Biochemist: This site on glutaredoxin poses a mixed chemical problem: a binder must cover exposed aromatic and aliphatic side chains while satisfying the acidic groups beside them. Our binder is a nanobody, numbered sequentially along its chain, as is the target.

The target is: MTTTTDPQALEAEILSEITTHKICAFTKGSKAMPRCGFTMQLKQFFDNLGYPYEFVDVLENMEKRDKLSQMTNWPTLPKVFIGGKFYGDTDILDEMVANGDLETLLKATFDGEAPAQS

The starting nanobody is: QVQLVESGGRLVQTGGSLRLSCAASGDSISKYVMGWFRQAPGKEREFVAAITRRRGKTYYADSVAGRFTISRDNAKNTVALQMNSLKPEDTAIYYCAAFEPPRGPLGWQYWGQGTQVTVSS

Predicted starting complex, target first:
Amino acid sequence: MTTTTDPQALEAEILSEITTHKICAFTKGSKAMPRCGFTMQLKQFFDNLGYPYEFVDVLENMEKRDKLSQMTNWPTLPKVFIGGKFYGDTDILDEMVANGDLETLLKATFDGEAPAQS
Amino acid sequence: QVQLVESGGRLVQTGGSLRLSCAASGDSISKYVMGWFRQAPGKEREFVAAITRRRGKTYYADSVAGRFTISRDNAKNTVALQMNSLKPEDTAIYYCAAFEPPRGPLGWQYWGQGTQVTVSS
């Protein structure tokens, strides 16, 4: 009720999510149940990298999607945040991989710790 | 640092066409996602279009989709906005903007001064 109609509460919710998780993406569908090809691609991408990440499913939450677009001045999902900062959608991330910039960013974000993979 | 200077804004008639240009200096636009925003009197600045740096994927606000085309020319260090089928609602100051993904998190980092577009009825 109040959280969906209060812009300050919605922004605080988003800020909490992007600061709680070092990698946080707002997506169509969850990690367990992707609802979009881009969400599935992003999941496979981060699974392969091995750093902890979270998806926040906003498919059915138009107010939150609109707020995210306002906050980022960017029109599309998924919206990827790393270290609490916005780094774009799947296409922008792919450009960062090609240049090696993403690996540098992730190492800095996780304080140089290696991924917790087996 | 990149500096952005827009040009080409002028008075045009409804249904007309106009091409805006954004000249970049101090850095190569090849490092940036480039975009256009606009601000009409009394309104919030709004997203118009963007183009990615490597693959050139384009994004448009619904209000301009099919009428406007963003393009980049890394060799000339310029970005353009071709505006067709102009409407009075397109009247605004148009701003060129740049965002560098590895170093420019959470929104657009560099902005031009703007160029005025006026569409008469």
């Amino acid at each position: 009720m109040t959280t969906t109609t209060d812009p300050q509460a919605l922004e605080a919710e988003i800020l909490s999510e992007i600061t709680t998780h070092k990698i946080c993406a707002f997506t169509k569908g969850s990690k367990a149940m992707p609802r979009c090809g881009f969400t599935m691609q992003l999941k496979q991408f981060f699974d392969n990298l091995g750093y902890p990440y979270e998806f926040v499913d906003v498919l059915e939450n138009m107010e939150k999607r609109d707020k995210l677009s306002q906050m980022t001045n960017w029109p599309t999902l998924p919206k990827v945040f790393i270290g609490g900062k916005f780094y774009g959608d799947t296409d922008i991330l792919d450009e960062m991989v090609a240049n090696g910039d993403l690996e540098t960013l992730l190492k800095a974000t996780f304080d140089g710790e290696a991924p917790a993979q087996s | 640092q990149v500096q952005l200077v827009e040009s080409g804004g002028r008075l045009v008639q409804t249904g007309g066409s106009l091409r805006l240009s954004c000249a970049a200096s101090g850095d190569s636009i090849s490092k940036y996602v480039m975009g256009w925003f606009r601000q009409a009197p009394g309104k919030e600045r709004e997203f118009v279009a963007a183009i990615t740096r490597r693959r050139g994927k384009t994004y448009y606000a619904d209000s301009v989709a099919g009428r406007f085309t963003i393009s980049r020319d890394n060799a000339k260090n310029t970005v353009a906005l071709q505006m067709n089928s102009l409407k009075p609602e397109d009247t605004a100051i148009y701003y060129c903007a740049a965002f560098e993904p590895p170093r420019g998190p959470l929104g657009w980092q560099y902005w031009g001064q703007g160029t005025q577009v006026t569409v008469s009825s």

Structural biologist: All structures and binding outcomes here are computational estimates, and none has been measured. Initially, the nanobody's CDR2 faces the target's acidic D91, D94 and E95, while CDR3 runs past its K85 and F86. Both loops touch the target's W74. Each variant is built on the incumbent, the best design so far, and compared with it.

Biochemist: True or false: R54Y/Y59F would favor binding.

Structural biologist: False; it is predicted to disfavor binding, and no reliable pose emerges. In CDR2, R54 forms a salt bridge with the target's D94, and Y59 hydrogen-bonds to its D89 and D91. The edits remove a charge and a hydroxyl together, so either could be responsible.

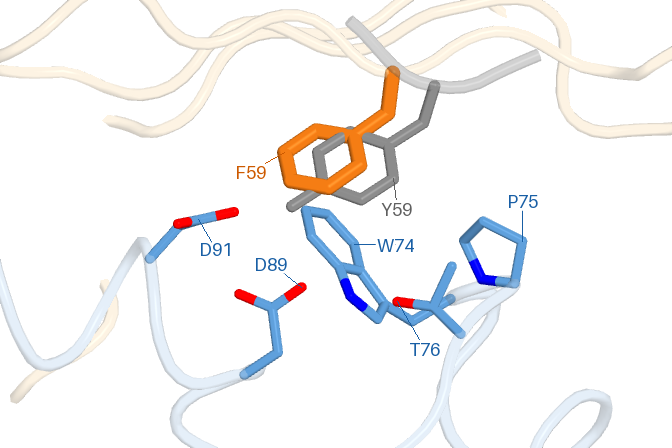
Y59F beside the target's W74, D89 and D91, with the old side chain gray, the new one orange and target residues blue. Each close-up shows one of several predicted models, with close polar atoms joined by dashes; the text goes by what most predictions agree on, which may be fewer bonds.

Biochemist: Is R53H/P102S/L106E worth synthesizing for tighter binding?

Structural biologist: No, it is expected to bind worse, and its placement is uncertain. CDR2's R53 pairs with the target's E95 and D101, while CDR3's P102 and L106 rest against its D101 and F86, respectively. Losing a positive charge or putting an acid against an aromatic ring could each hurt.

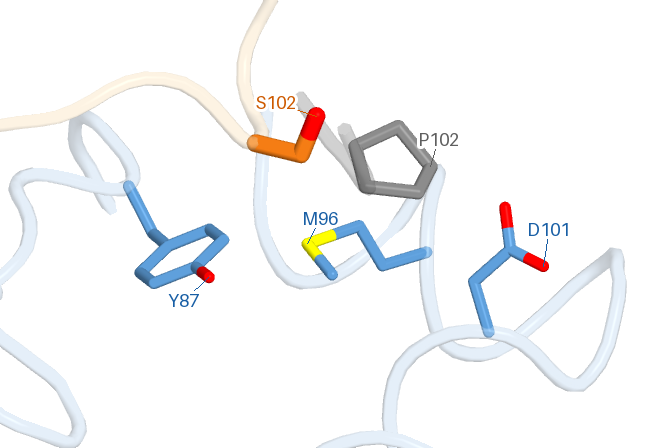
P102S near the target's Y87, M96 and D101.

Biochemist: Will G104E let the binder engage the target more strongly?

Structural biologist: No, about as strongly in the model. This CDR3 glycine has no steady contact, and glutamate only grazes the target's Y87, apparently finding no partner for its charge.

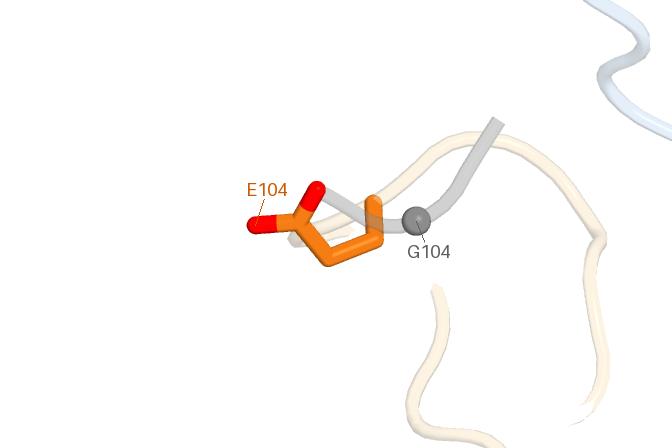
G104E, with no target residue close enough to draw.

Biochemist: True or false: R54E/K57H/F99T would favor binding.

Structural biologist: False; predicted binding is essentially unaffected. E54 gives up the salt bridge to the target's D94 but keeps the backbone hydrogen bond to its E95. H57 replaces a salt bridge to the target's D91 with a hydrogen bond, and T99 loses only faint CDR3 contacts. These particular CDR2 charges seem negotiable.

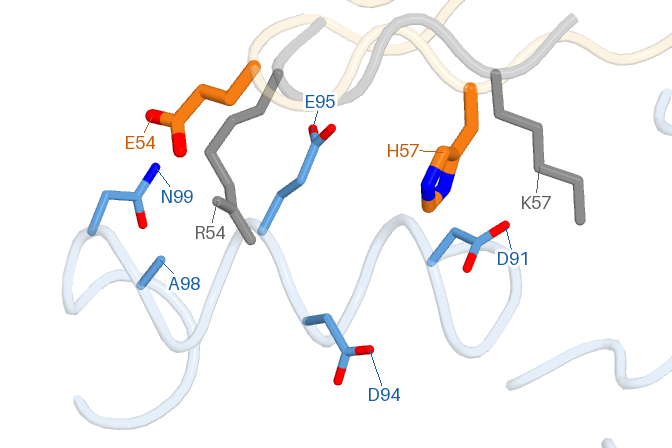
R54E/K57H by the target's D91, D94 and E95.

Biochemist: Would T52H/Y59N be worth making?

Structural biologist: No, it probably binds worse; the model cannot place it with confidence. T52 hydrogen-bonds to the target's E95, where histidine may fit poorly. Asparagine at 59 stays polar but lacks the ring that lies against the target's W74 and P75.

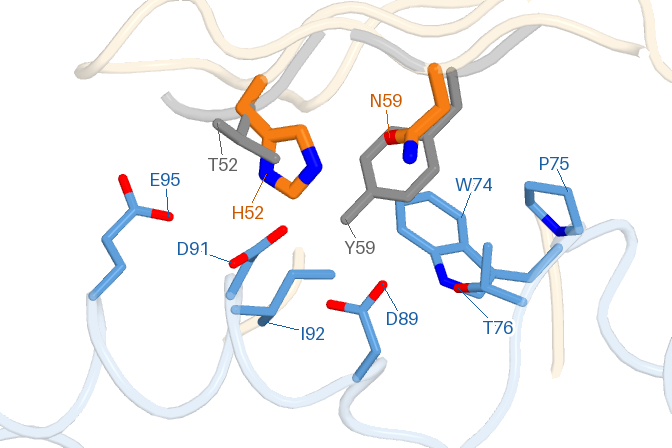
T52H/Y59N with the target's W74, P75, D89 and E95.

Biochemist: Will Y59F/P102Y engage more strongly?

Structural biologist: No, less strongly by prediction, with no dependable pose. Again the hydroxyl serving the target's D89 and D91 disappears, but a bulky ring also replaces the proline beside its D101, so the blame cannot be assigned.

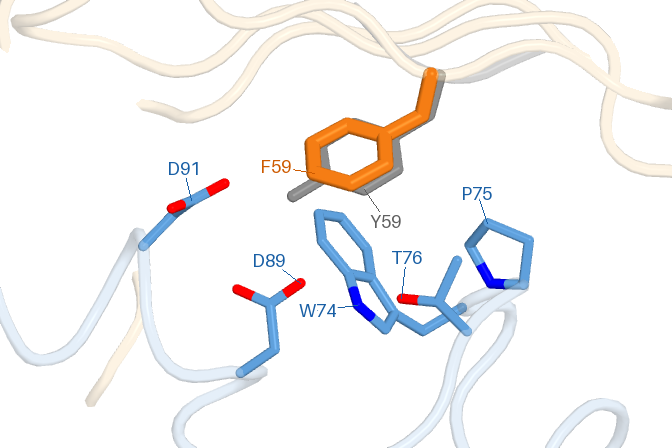
Y59F among the target's W74, T76, D89 and D91.

Biochemist: True or false: P102D/L106T would favor binding.

Structural biologist: False; computed binding is weaker and the pose unresolved. Aspartate might be repelled by the target's D101, and threonine might disturb the way L106 leans on the target's F86 and hydrogen-bonds to its backbone.

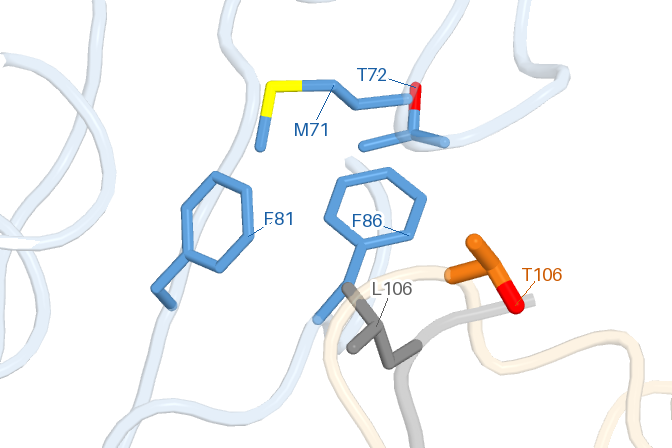
L106T near the target's M71, F81 and F86.

Biochemist: Is R103S/W108F worth synthesizing?

Structural biologist: Yes, likely worth it: predicted binding improves, and it becomes the incumbent. Neither residue at 103 holds a steady contact. F108 stays against the target's W74 but loses tryptophan's packing and hydrogen bond with its N73, and the binder's Y59 sheds contacts too. Those losses don't explain the gain, and neither CDR3 edit can be credited alone.

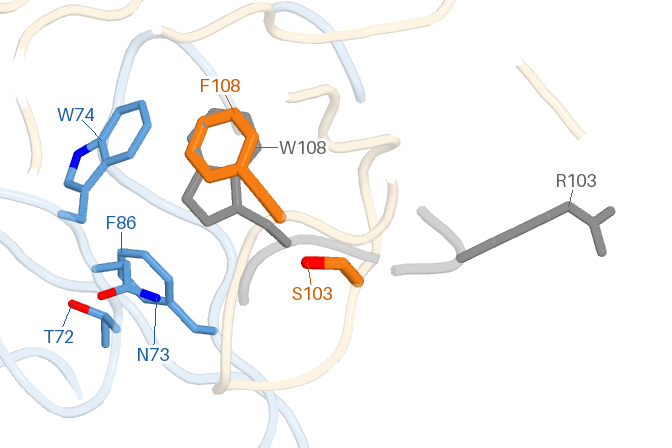
R103S/W108F with the target's T72, N73, W74 and F86.

Biochemist: Will P105I let it engage more strongly?

Structural biologist: Yes, far more strongly in the prediction, so it carries forward. Proline lies against the target's K85, whereas isoleucine reaches its M71 and F81. The binder's F99 also settles onto the target's W74. I infer that a branched hydrocarbon suits that nonpolar patch, and removing proline may let CDR3 reseat.

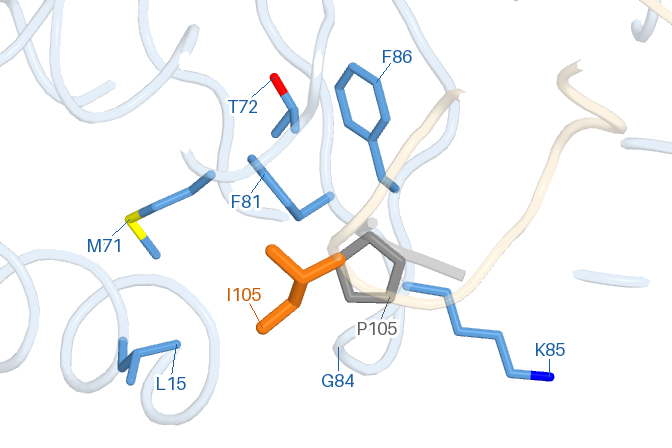
P105I by the target's M71, F81 and K85.

Biochemist: True or false: Y59S would favor binding.

Structural biologist: False; it is predicted to disfavor binding sharply. Tyrosine packs against the target's W74, T76 and D89 and hydrogen-bonds to D89, while serine merely brushes T76. The binder's A50 also leaves the target's W74. A hydroxyl seems insufficient without a ring to supply reach and surface.

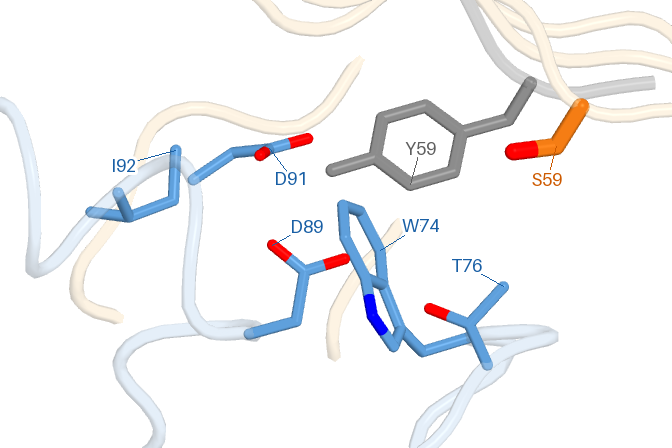
Y59S with the target's W74, T76 and D89.

Biochemist: Is P102G/G104E/Q109G worth making for tighter binding?

Structural biologist: Yes, it is expected to bind far better, and it is the new incumbent. G102 trades proline's packing on the target's Y87 and L105 for a backbone-to-backbone hydrogen bond with its F86. E104 forms a salt bridge with the target's K85, and position 109 still makes no steady contact. The binder's F99 gains the target's Y87 and G88, although I105 leaves its M71. Since G104E alone changed little earlier, the surrounding loop probably matters, but no edit is isolated here.

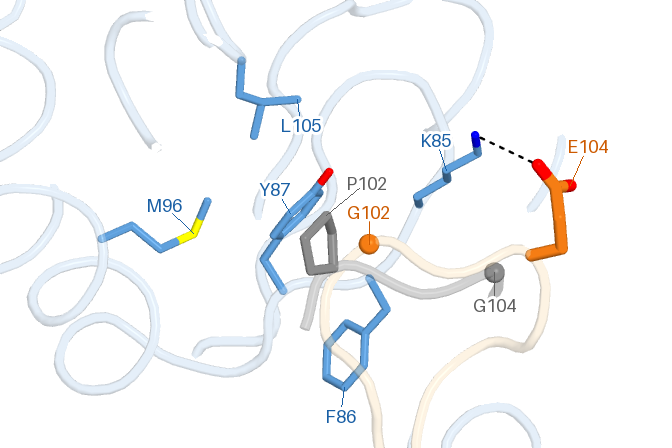
P102G/G104E beside the target's K85, F86 and Y87.

Biochemist: Will G107R engage more strongly?

Structural biologist: No, much less strongly in the model. This CDR3 glycine barely meets the target's T72 and F86. Arginine adds packing on its M71, T72 and N73, but the binder's F99 loses the target's W74, Y87 and G88. The added bulk appears to lever the loop out of position.

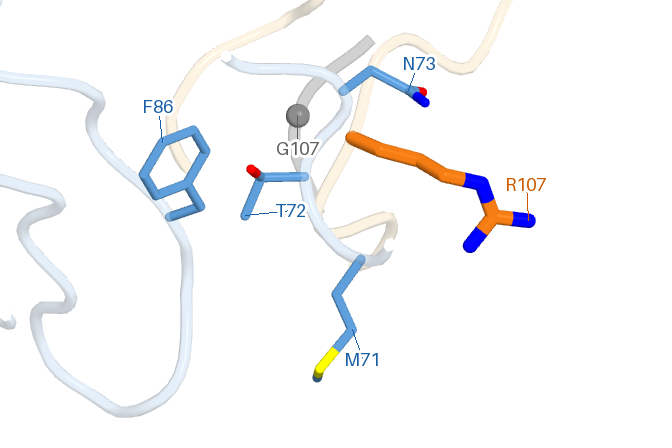
G107R among the target's M71, T72, N73 and F86.

Biochemist: True or false: S103R/E104D/L106G would favor binding.

Structural biologist: False; computed binding is about the same. Position 103 still only skims the target's K85. D104 swaps the salt bridge for a backbone hydrogen bond with the target's F86, and G106 gives up leucine's packing on its F81, K85 and F86. New hydrogen bonds from the binder's G107 and F108 backbone to the target's T72 and N73 may compensate.

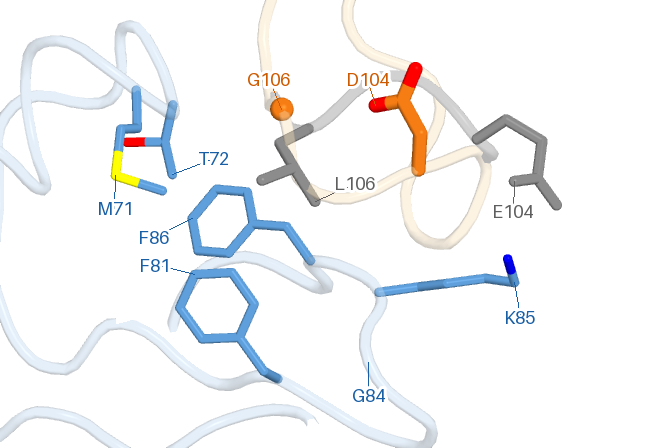
E104D/L106G near the target's F81, K85 and F86.

Biochemist: Is R55N worth synthesizing?

Structural biologist: Probably not; predicted binding looks unchanged. Asparagine drops this CDR2 arginine's salt bridge to the target's D94, but keeps the contacts with its E95 and hydrogen-bonds to its D91 backbone. The binder's R53 meanwhile pairs with that E95, plausibly balancing the loss.

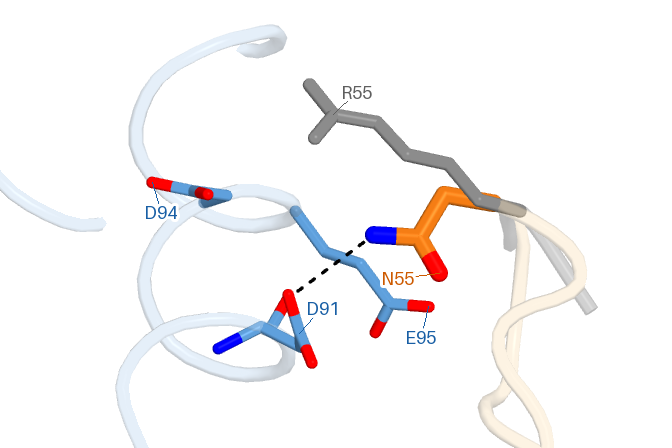
R55N by the target's D91, D94 and E95.

Biochemist: Will F99Y/S103Y/F108K engage more strongly?

Structural biologist: No, the prediction is far weaker binding, with no trustworthy pose. F99 nestles against the target's W74, F86, Y87 and G88, and F108 against its N73 and W74. Adding a hydroxyl and a charge to that aromatic cluster could be costly, though tyrosine at the peripheral 103 may also contribute.

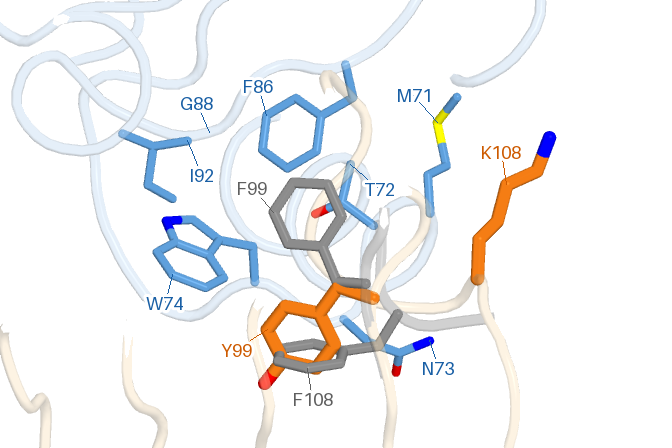
F99Y/F108K laid onto the incumbent's pose, with the target's N73, W74, F86 and G88.

Biochemist: True or false: F99W would favor binding.

Structural biologist: False; it is expected to disfavor binding. Tryptophan keeps phenylalanine's partners and adds the target's I92. However, the binder's V33 loses that I92, its P101 loses the target's Y87, and its R55 loses the salt bridge to D94. The larger ring seems to displace its neighbors.

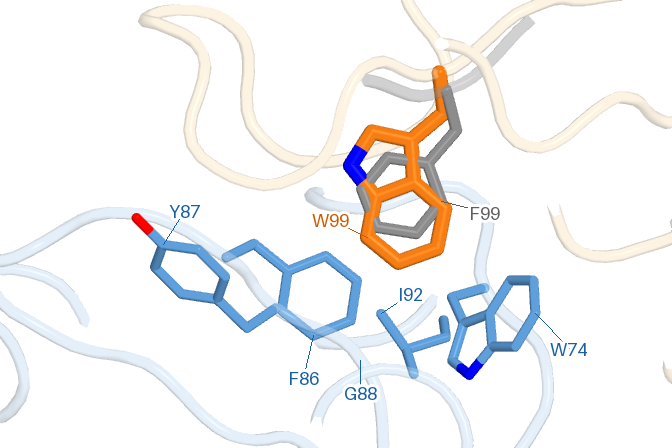
F99W among the target's W74, F86, Y87, G88 and I92.

Biochemist: Would G107V be worth making?

Structural biologist: No, it probably binds far worse, and no convincing pose is found. Like arginine, valine adds bulk beside the target's T72 and F86. Two such different replacements faring badly suggests that the loop needs glycine's small size or backbone freedom.

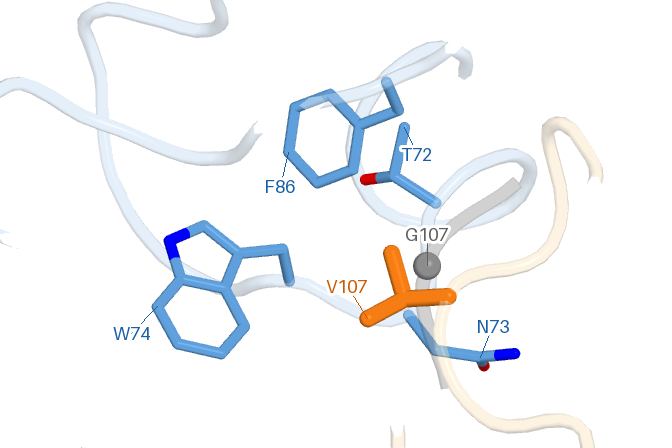
G107V near the target's T72, N73, W74 and F86.

Biochemist: Will G102A engage more strongly?

Structural biologist: No, far less strongly by prediction. Alanine touches the target's Y87 and makes a backbone hydrogen bond with its K85, but glycine's backbone pairing with its F86 is gone. Even a methyl group apparently shifts how CDR3 meets this strand.

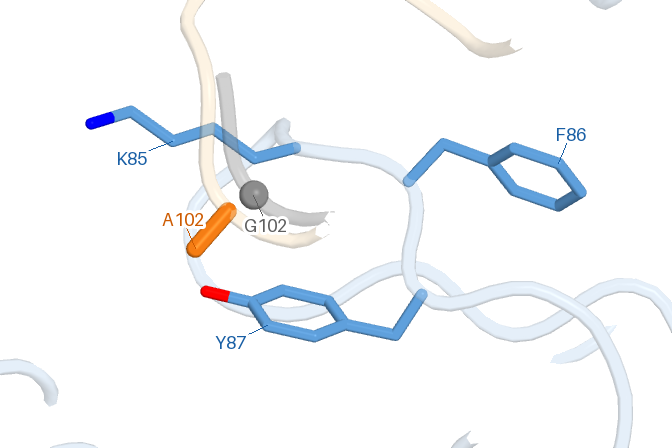
G102A beside the target's K85, F86 and Y87.

Biochemist: True or false: Y59V/G102E/F108Y would favor binding.

Structural biologist: False; modelled binding is much worse, and the pose is uncertain. Valine cannot make tyrosine's hydrogen bond to the target's D89, glutamate replaces the glycine paired with its F86, and Y108 brings a hydroxyl toward its N73 and W74. The first two positions are already sensitive to single edits, so this says little about F108Y.

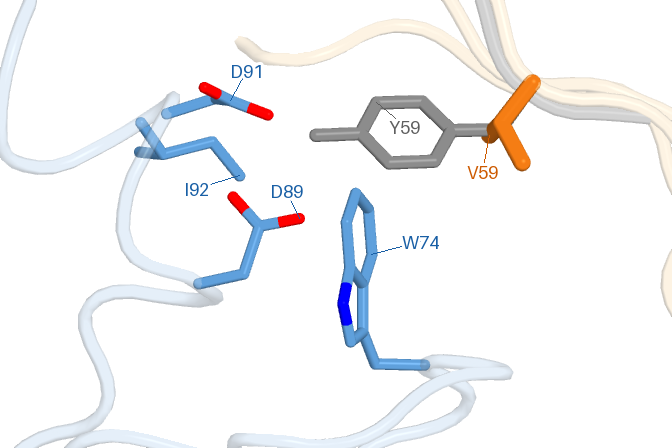
Y59V laid onto the incumbent's pose, near the target's W74, D89 and D91.

Biochemist: Which design is best overall?

Structural biologist: The one carrying P102G/R103S/G104E/P105I/W108F/Q109G, all in CDR3. It is predicted to bind far better than the start, with a confidently modelled interface.

Its sequence is: QVQLVESGGRLVQTGGSLRLSCAASGDSISKYVMGWFRQAPGKEREFVAAITRRRGKTYYADSVAGRFTISRDNAKNTVALQMNSLKPEDTAIYYCAAFEPGSEILGFGYWGQGTQVTVSS

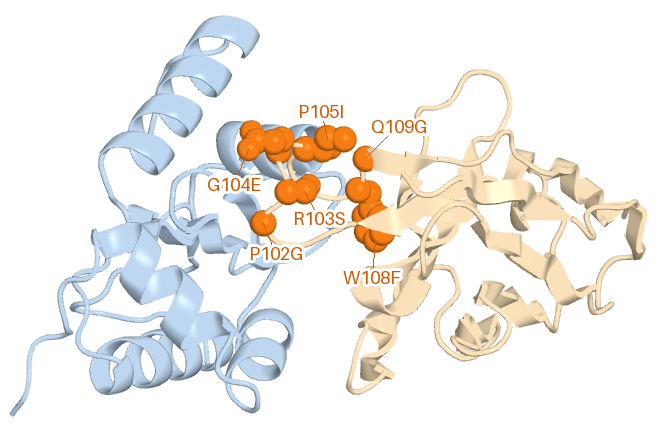
The final complex, with the target pale blue, the binder pale orange and side chains that differ from the start as orange spheres.

Biochemist: What does this target want from a binder?

Structural biologist: The predictions favor nonpolar cover for the target's W74, supplied by the binder's V33, A50, Y59, F99 and F108. Position 59 does best as tyrosine, whose ring packs while its hydroxyl can reach the target's D89. In the final loop, phenylalanine suits 99 better than tryptophan.

They also favor glycine at binder position 102, pairing with the backbone of the target's F86, and glycine at 107, apparently leaving room for the loop to seat. Isoleucine is preferred to proline at 105, although its initial contacts do not persist. The binder's E104 and L106 complement the target's K85 and F86, but can be replaced as part of a compensating set.

Opposite the target's acidic helix, the predictions accept polar or basic residues, and salt bridges from binder positions 54, 55 and 57 appear dispensable. Avoid shrinking Y59, enlarging either glycine, or adding bulk that wins local contacts at the expense of the aromatic packing around it.